# Nanobody design against the lipoyl-binding domain of glycine cleavage system H protein 2

The target is the lipoyl-binding domain of glycine cleavage system H protein 2 from Aquifex aeolicus.

Target sequence: TVTVGVTDIGQARAGKIINIRIKPPGKYVKKGKPVASLESGKWAGPVPADIEGEVVERNEKLFDKPDLINEDPYGEGWIAKLK

Starting nanobody (both chains are numbered sequentially as shown): EVQLVESGGGLVQPGGSLTLSCAASGSTDGIPMMAWYRQAPGKKRELVAGIIDGGNKNYMDSVKGRFTISRDNAKNSVYLQMNSLRAEDTAVYYCAALVRYDDHDFDQYWGQGTLVTVSS

Predicted structure:
Amino acid sequence: TVTVGVTDIGQARAGKIINIRIKPPGKYVKKGKPVASLESGKWAGPVPADIEGEVVERNEKLFDKPDLINEDPYGEGWIAKLK
Amino acid sequence: EVQLVESGGGLVQPGGSLTLSCAASGSTDGIPMMAWYRQAPGKKRELVAGIIDGGNKNYMDSVKGRFTISRDNAKNSVYLQMNSLRAEDTAVYYCAALVRYDDHDFDQYWGQGTLVTVSS
């Protein structure tokens, strides 16, 4: 499986993340299409899939604490796992 | 399915101006974000400017003060006013929209692109 997260470029532009949408488990995502969308007070944008695949798990902690993406982008701020 | 149609590209001299337009058509629950990207030959596509449905705007550093993004939510249209154009602004400009269908269904759509050439 491959874990999808936000790169430094996305974080710098977005600022503090206040909301996220993540494709549910079972959804197939083509390469370059969004697996998630992020929202802040001044930005909304897609998180593209680096590879195509089926979502097998999404980080549901982000629905309550989306700023984990800012605080721990390579740890608890993971977004989705694809196979 | 949403379709994006760009217009307004062309050839302009350095220091000149152009306005790009893009209209979205199709069924949606909303378009939280509309944006312009550009891609010059041999370079990666980069975000130029974006505008959310609430009106807040974001720009790449090199275009701040020269480009202005705006949107007309009633027409699902986004515009890019480009002033003080430079040779490095030469690129294919792509309209993009983040489109919402429900809580879990969303997608990013792209236009075909419109070429802007800044040359003397």

All structures and effects on binding described here are computational predictions, not measurements.

Step 1. F106Y yields a binder predicted to grip the target far less firmly than the starting design. In the binder's CDR3, F106 lies against target R21, I22, K23, P34, V35, A36 and S37, and its backbone hydrogen-bonds to K23. Tyrosine adds only a hydroxyl, which may find neither room nor a partner there, although the variant cannot be placed reliably enough to check. The starting sequence remains the working design.

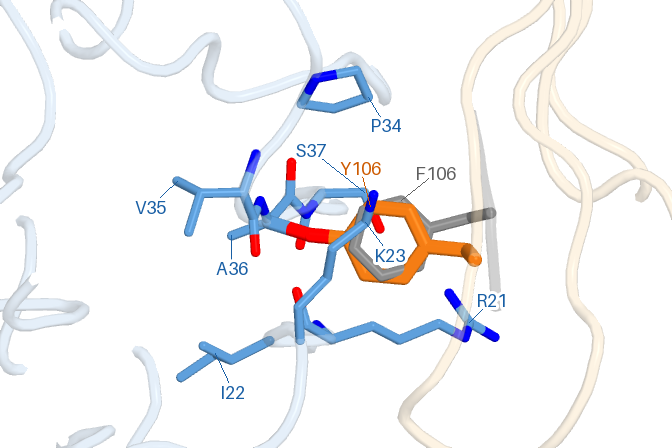
F106Y beside target R21 to K23 and P34 to S37, with the old side chain gray, the new one orange and target residues blue. Dashes in these pictures mark polar contacts in a single prediction; only those that persist from model to model count as bonds in the text.

Step 2. M33T+F106P probably impairs binding severely. M33, in the binder's CDR1, rests on target W43 and A44, and threonine is shorter and more polar. Proline meanwhile removes the broadly engaged ring of binder F106. No dependable bound structure emerges, and this step alone cannot divide the loss between the edits. The pair is dropped.

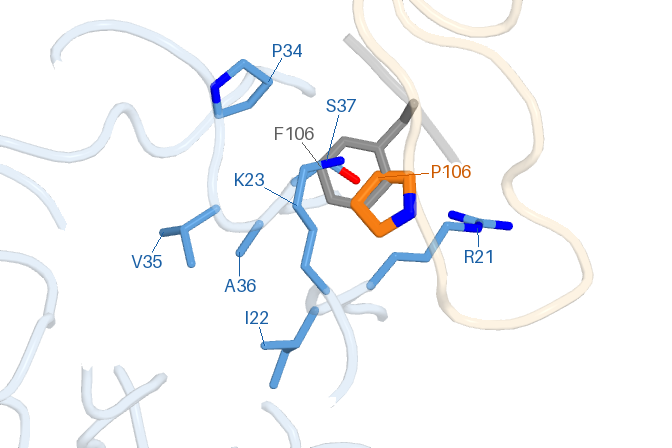
F106P with target R21 to K23 and P34 to S37.

Step 3. F106P alone greatly weakens the predicted interaction, so it is sufficient to explain the previous result. The binding geometry is again uncertain. Proline cannot cover the surface that phenylalanine does, and its constrained backbone, which lacks an amide hydrogen, may also disturb the hydrogen bond to target K23. The binder keeps F106.

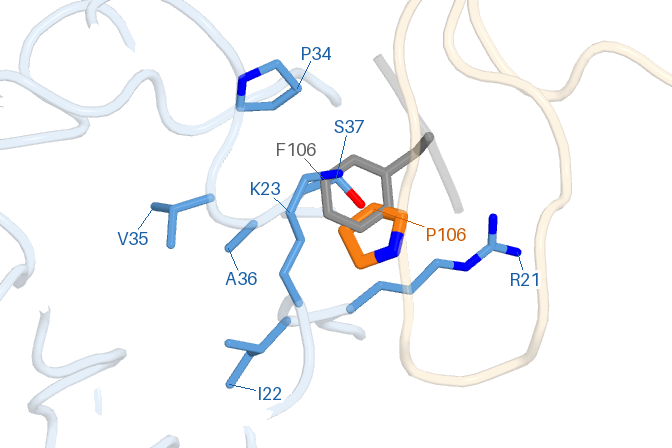
The single edit F106P with target R21 to K23 and P34 to S37.

Step 4. Benchmarked against the working design, I52Y+Q108F ranks lower for predicted binding. Binder I52, in CDR2, sits against target K42 and W43, while binder Q108, in CDR3, meets target P46. Both edits introduce bulky rings, and either could crowd its site, but the variant's position on the target is too uncertain to tell. Neither is kept.

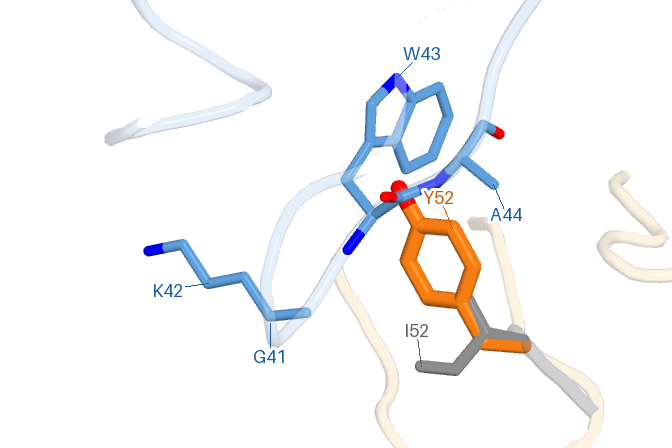
I52Y with target G41 to A44, the variant overlaid on the earlier design's pose.

Step 5. Relative to the working design, I52L+D105T makes the computed interaction much weaker and is set aside. Leucine shifts the branch point of the side chain that fits against target K42 and W43. Threonine removes the charge behind the salt bridge from binder D105 to target K23. With no trustworthy model of the complex, altered shape and lost charge both remain possible causes.

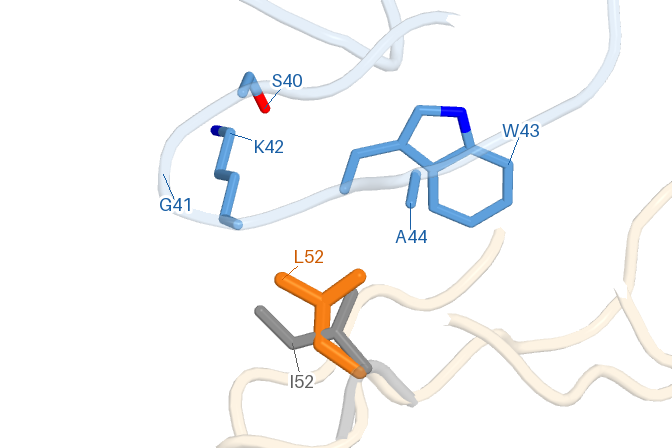
I52L with target S40 to A44, the variant overlaid on the earlier design's pose.

Step 6. P32K gives a binder expected to hold the target more firmly, and it enters the working design. The CDR1 proline only grazes target A44, and the lysine finds no consistent partner, so direct contacts do not explain the gain. Elsewhere, binder L98 picks up target P46 and binder H104 meets target P24, while binder D105 loses its salt bridge to target K23. Replacing a rigid proline may let the loops settle differently.

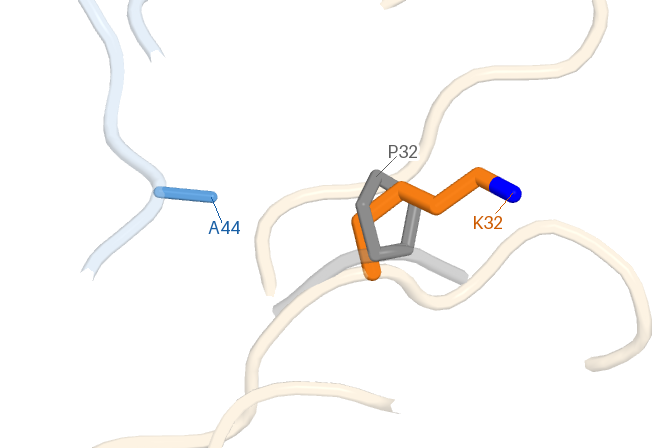
P32K with target A44.

Step 7. K57W probably impairs binding and is not carried forward. This CDR2 position only brushes target K42, whether it holds lysine or tryptophan, and binder Q108 gains a contact with target P34. The contacts therefore leave the loss unexplained. A large hydrophobic ring generally has little to offer where the target cannot bury it.

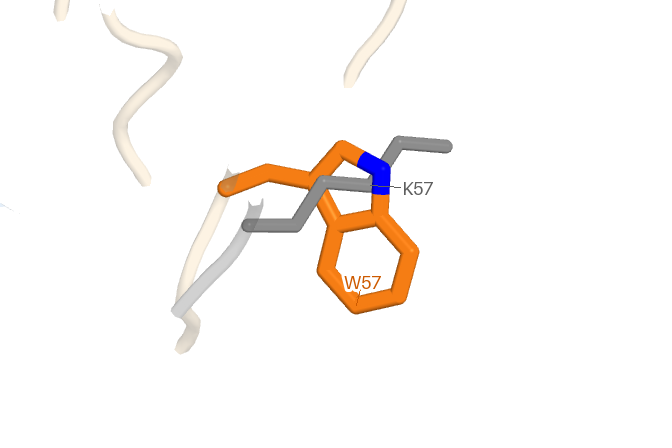
K57W, with no target residue near enough to be drawn.

Step 8. The thing to know about I52E+L98V is that it sharply weakens the modelled interaction. Glutamate places a charge where binder I52 makes nonpolar contact with target K42 and W43. Valine shortens binder L98, which reaches from CDR3 to target S37, A44, G45 and P46. Either could spoil the packing, but no reliable complex is available to separate them. Both edits are discarded.

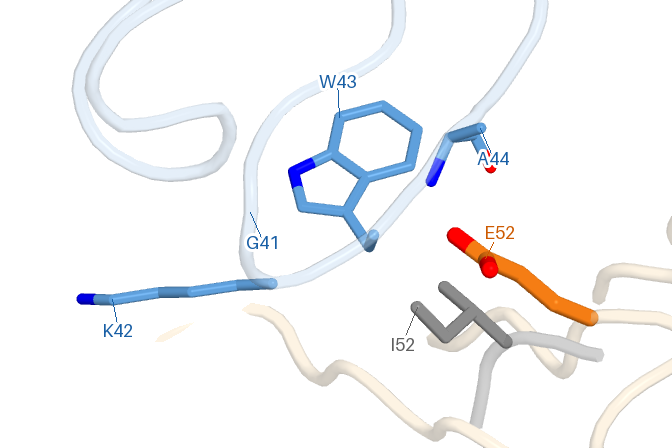
I52E with target G41 to A44.

Step 9. Set against the working design, N56V+D103P ranks far lower for predicted binding and is dropped. Binder N56 hydrogen-bonds to the backbone of target G41 and leans on K42, while binder D103 forms a salt bridge with target R21. Neither new side chain can make those polar interactions, and proline also restricts CDR3. These are plausible causes only, since the variant's binding mode is unresolved.

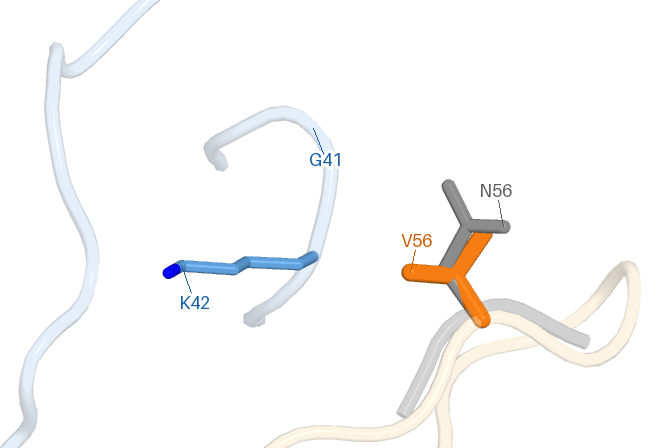
N56V with target G41 and K42, the variant overlaid on the earlier design's pose.

Step 10. N56D makes the predicted interaction far weaker than the working design's, so asparagine stays. Aspartate has nearly the same shape but cannot donate a side-chain hydrogen bond. The variant has no convincing placement, yet the result suggests that the backbone of target G41 needs a donor, which valine also lacks. The positive charge of neighbouring target K42 does not appear to compensate.

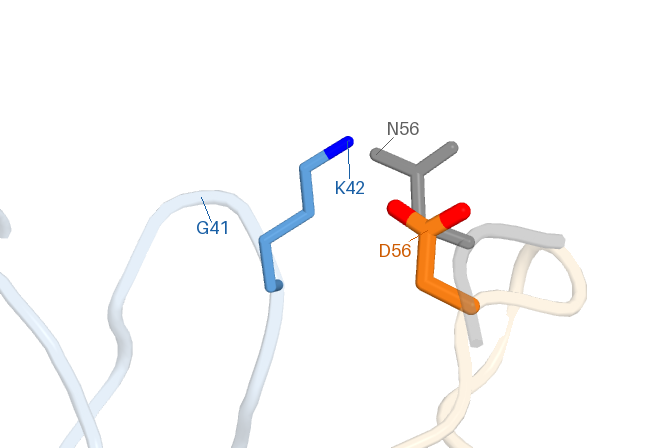
N56D with target G41 and K42.

Step 11. R100I yields a binder computed to grip the target more firmly, and it joins P32K in the working design. The CDR3 arginine forms a salt bridge with target E39 but also presses against the like-charged target R21. Isoleucine keeps the R21 packing without that repulsion, and binder K32 now takes over the pairing with target E39. The gain may come from relieving a charge conflict while leaving the acid with a partner.

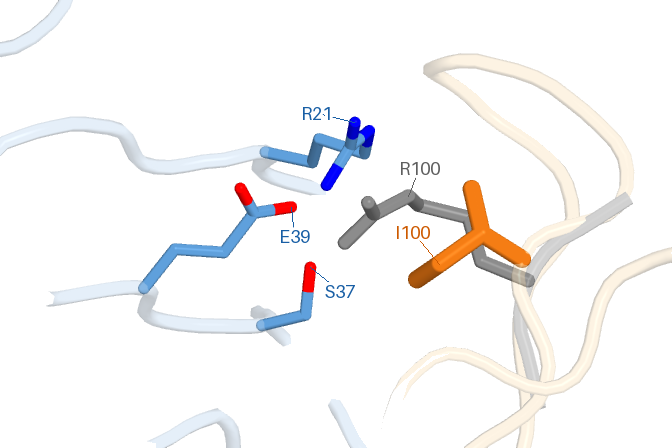
R100I with target R21, S37 and E39.

Step 12. H104D is predicted to impair binding and is not adopted. The CDR3 histidine rests on target P24, whereas aspartate turns to a salt bridge with target R21. Binder D103 loses its own bridge to that arginine, and binder L98 loses target P46. Although binder D105 regains target K23 and binder K32 reaches target A44, the new acid seems mainly to displace an existing interaction at some cost in packing.

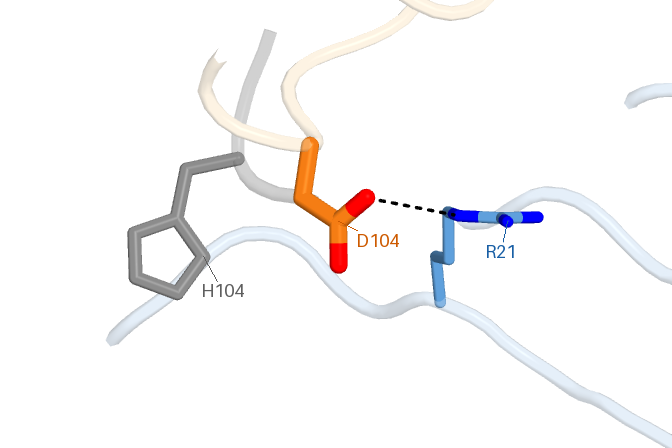
H104D with target R21, the old binder overlaid on the new pose.

Step 13. M33T+H104E strengthens the predicted interaction, and both edits are carried forward. Threonine retains methionine's contact with target W43 and trades packing on target A44 for a hydrogen bond to its backbone. Glutamate stays on target P24 and adds a salt bridge to target R58. Binder L47 and N58 also gain packing on target W43, and binder K32 on target A44, though N58 loses a hydrogen bond to target R13. Neither edit is tested alone, so the credit belongs to the pair.

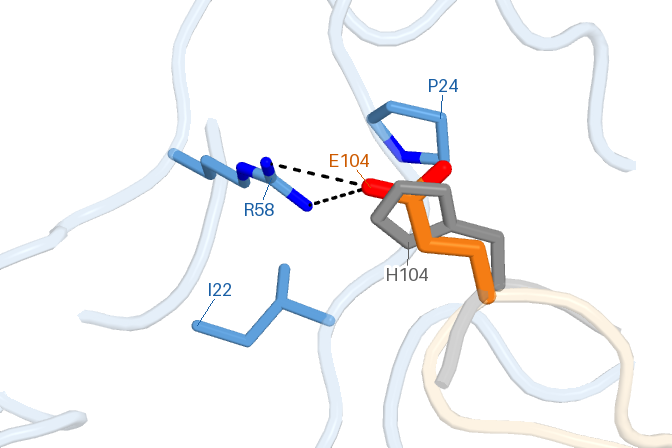
H104E with target I22, P24 and R58.

Step 14. Compared with the updated working design, L98K ranks far lower for computed binding and is rejected. Leucine covers target S37, G45 and P46. Lysine touches target S37, A44 and G45 and hydrogen-bonds to S37 and the L38 backbone, but binder K32, L47 and N56 lose packing on target A44, R13 and K42, respectively. The new bonds probably cannot repay the cost of placing a charge against this uncharged patch.

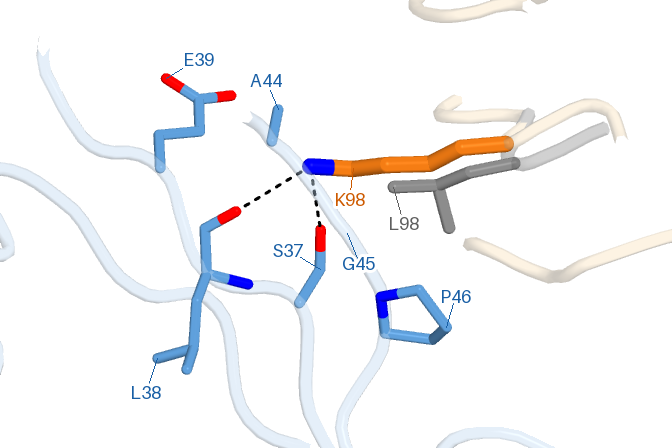
L98K with target S37 to E39 and A44 to P46.

Step 15. Relative to the working design, F106L makes the modelled interaction weaker. Leucine preserves the backbone hydrogen bond to target K23 and still contacts K23, P34, A36 and S37, but no longer reaches R21, I22 or V35. Binder N58 also shifts from target K42 and W43 to the R13 backbone. A smaller hydrophobic side chain apparently fills only part of the site, so phenylalanine stays.

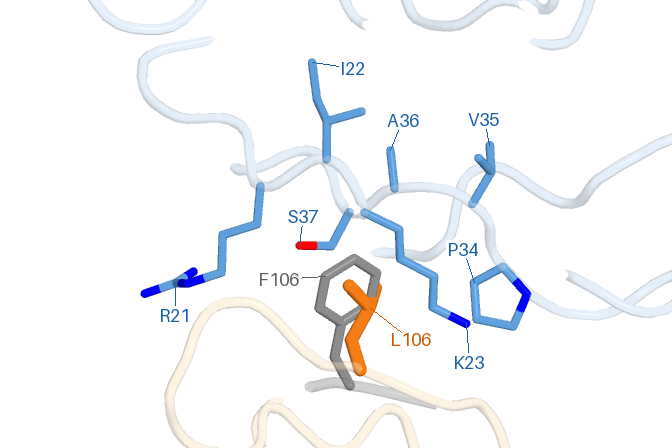
F106L with target R21 to K23 and P34 to S37.

Step 16. K32M+D107T produces a binder expected to hold the target less firmly, and the working design is unchanged. Methionine keeps the contact with target A44 but gives up the salt bridge to target E39. In CDR3, threonine loses the bridge to target K33 and only skims K33 and P34. Losing these charge pairs is a likely cause, though their separate costs are unknown.

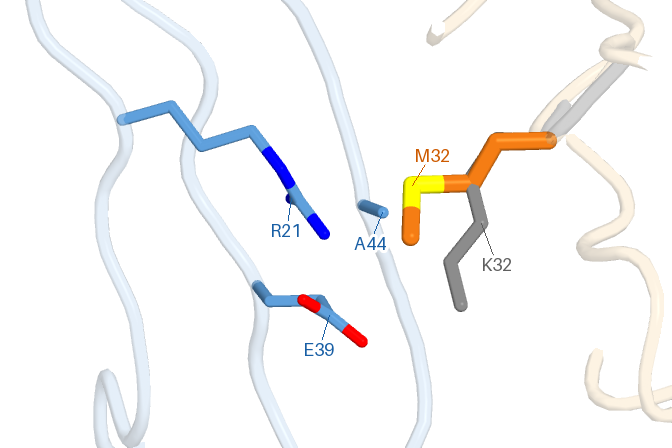
K32M with target R21, E39 and A44.

Step 17. E104D probably makes little difference to binding, and glutamate is retained. The shorter acid still lies on target P24 and pairs with target R58. In step 12, with methionine at binder position 33, the same aspartate pairs with target R21 instead, which suggests that its role depends on the rest of the binder.

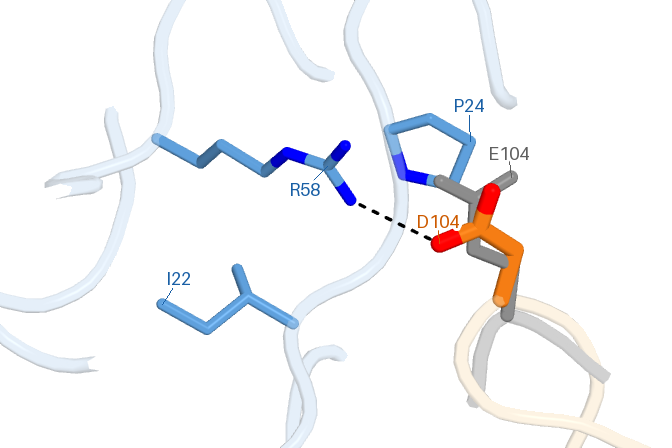
E104D with target I22, P24 and R58.

Step 18. E104V leaves the predicted interaction about as strong as before, so the working design stands. Valine gives up the salt bridge to target R58, keeps the contact with target P24 and makes a backbone hydrogen bond to target K23. The bridge therefore looks dispensable, either because it contributes little or because the new bond offsets its loss.

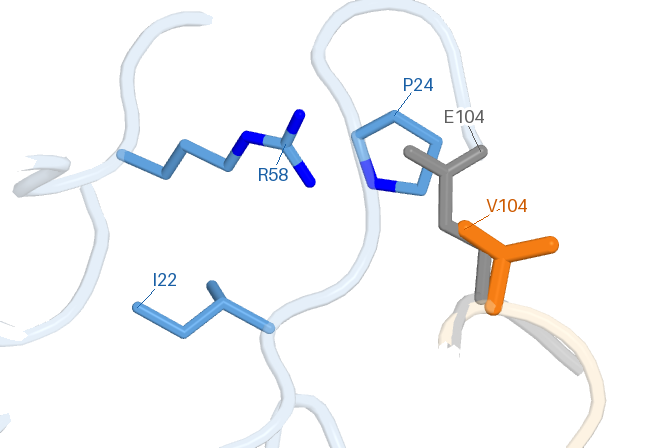
E104V with target I22, P24 and R58.

The best design overall is the one from step 13, carrying P32K+M33T+R100I+H104E. It ranks far above the start for predicted binding, and its interface is modelled with confidence.

Final sequence: EVQLVESGGGLVQPGGSLTLSCAASGSTDGIKTMAWYRQAPGKKRELVAGIIDGGNKNYMDSVKGRFTISRDNAKNSVYLQMNSLRAEDTAVYYCAALVIYDDEDFDQYWGQGTLVTVSS

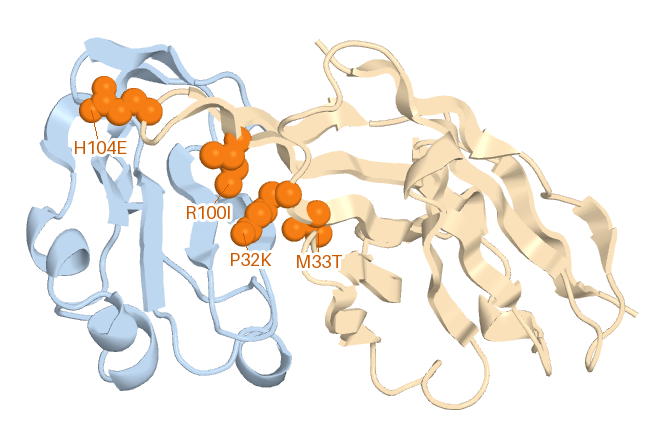
The whole final complex, with the target pale blue, the binder pale orange and side chains that differ from the start as orange spheres.

For this target, the predictions favor a closely fitted nonpolar core. Binder F106 covers the patch formed by target R21 to K23 and P34 to S37, and outranks tyrosine, proline and leucine there. Binder L98 suits the uncharged surface at target S37, G45 and P46. Binder I52 lies on target K42 and W43, with L47 and N58 of the binder also meeting that tryptophan. Every replacement of I52 ranks lower, although each comes with a second edit.

Around that core, the predictions favor a neutral hydrogen-bond donor at binder position 56 and a nonpolar side chain at position 100, beside target R21. Binder K32, D103 and D107 supply opposite charges to target E39, R21 and K33, respectively. Binder T33 bonds to the target backbone and is favored as part of a pair with E104, after which position 104 accepts aspartate or valine about equally.

The predictions argue against resizing binder F106, putting lysine at 98 or aspartate at 56, restoring arginine at 100, adding tryptophan at 57, or removing the charges at 32 and 107 together. They also caution against valuing a new hydrogen bond or salt bridge without checking which existing contacts it displaces.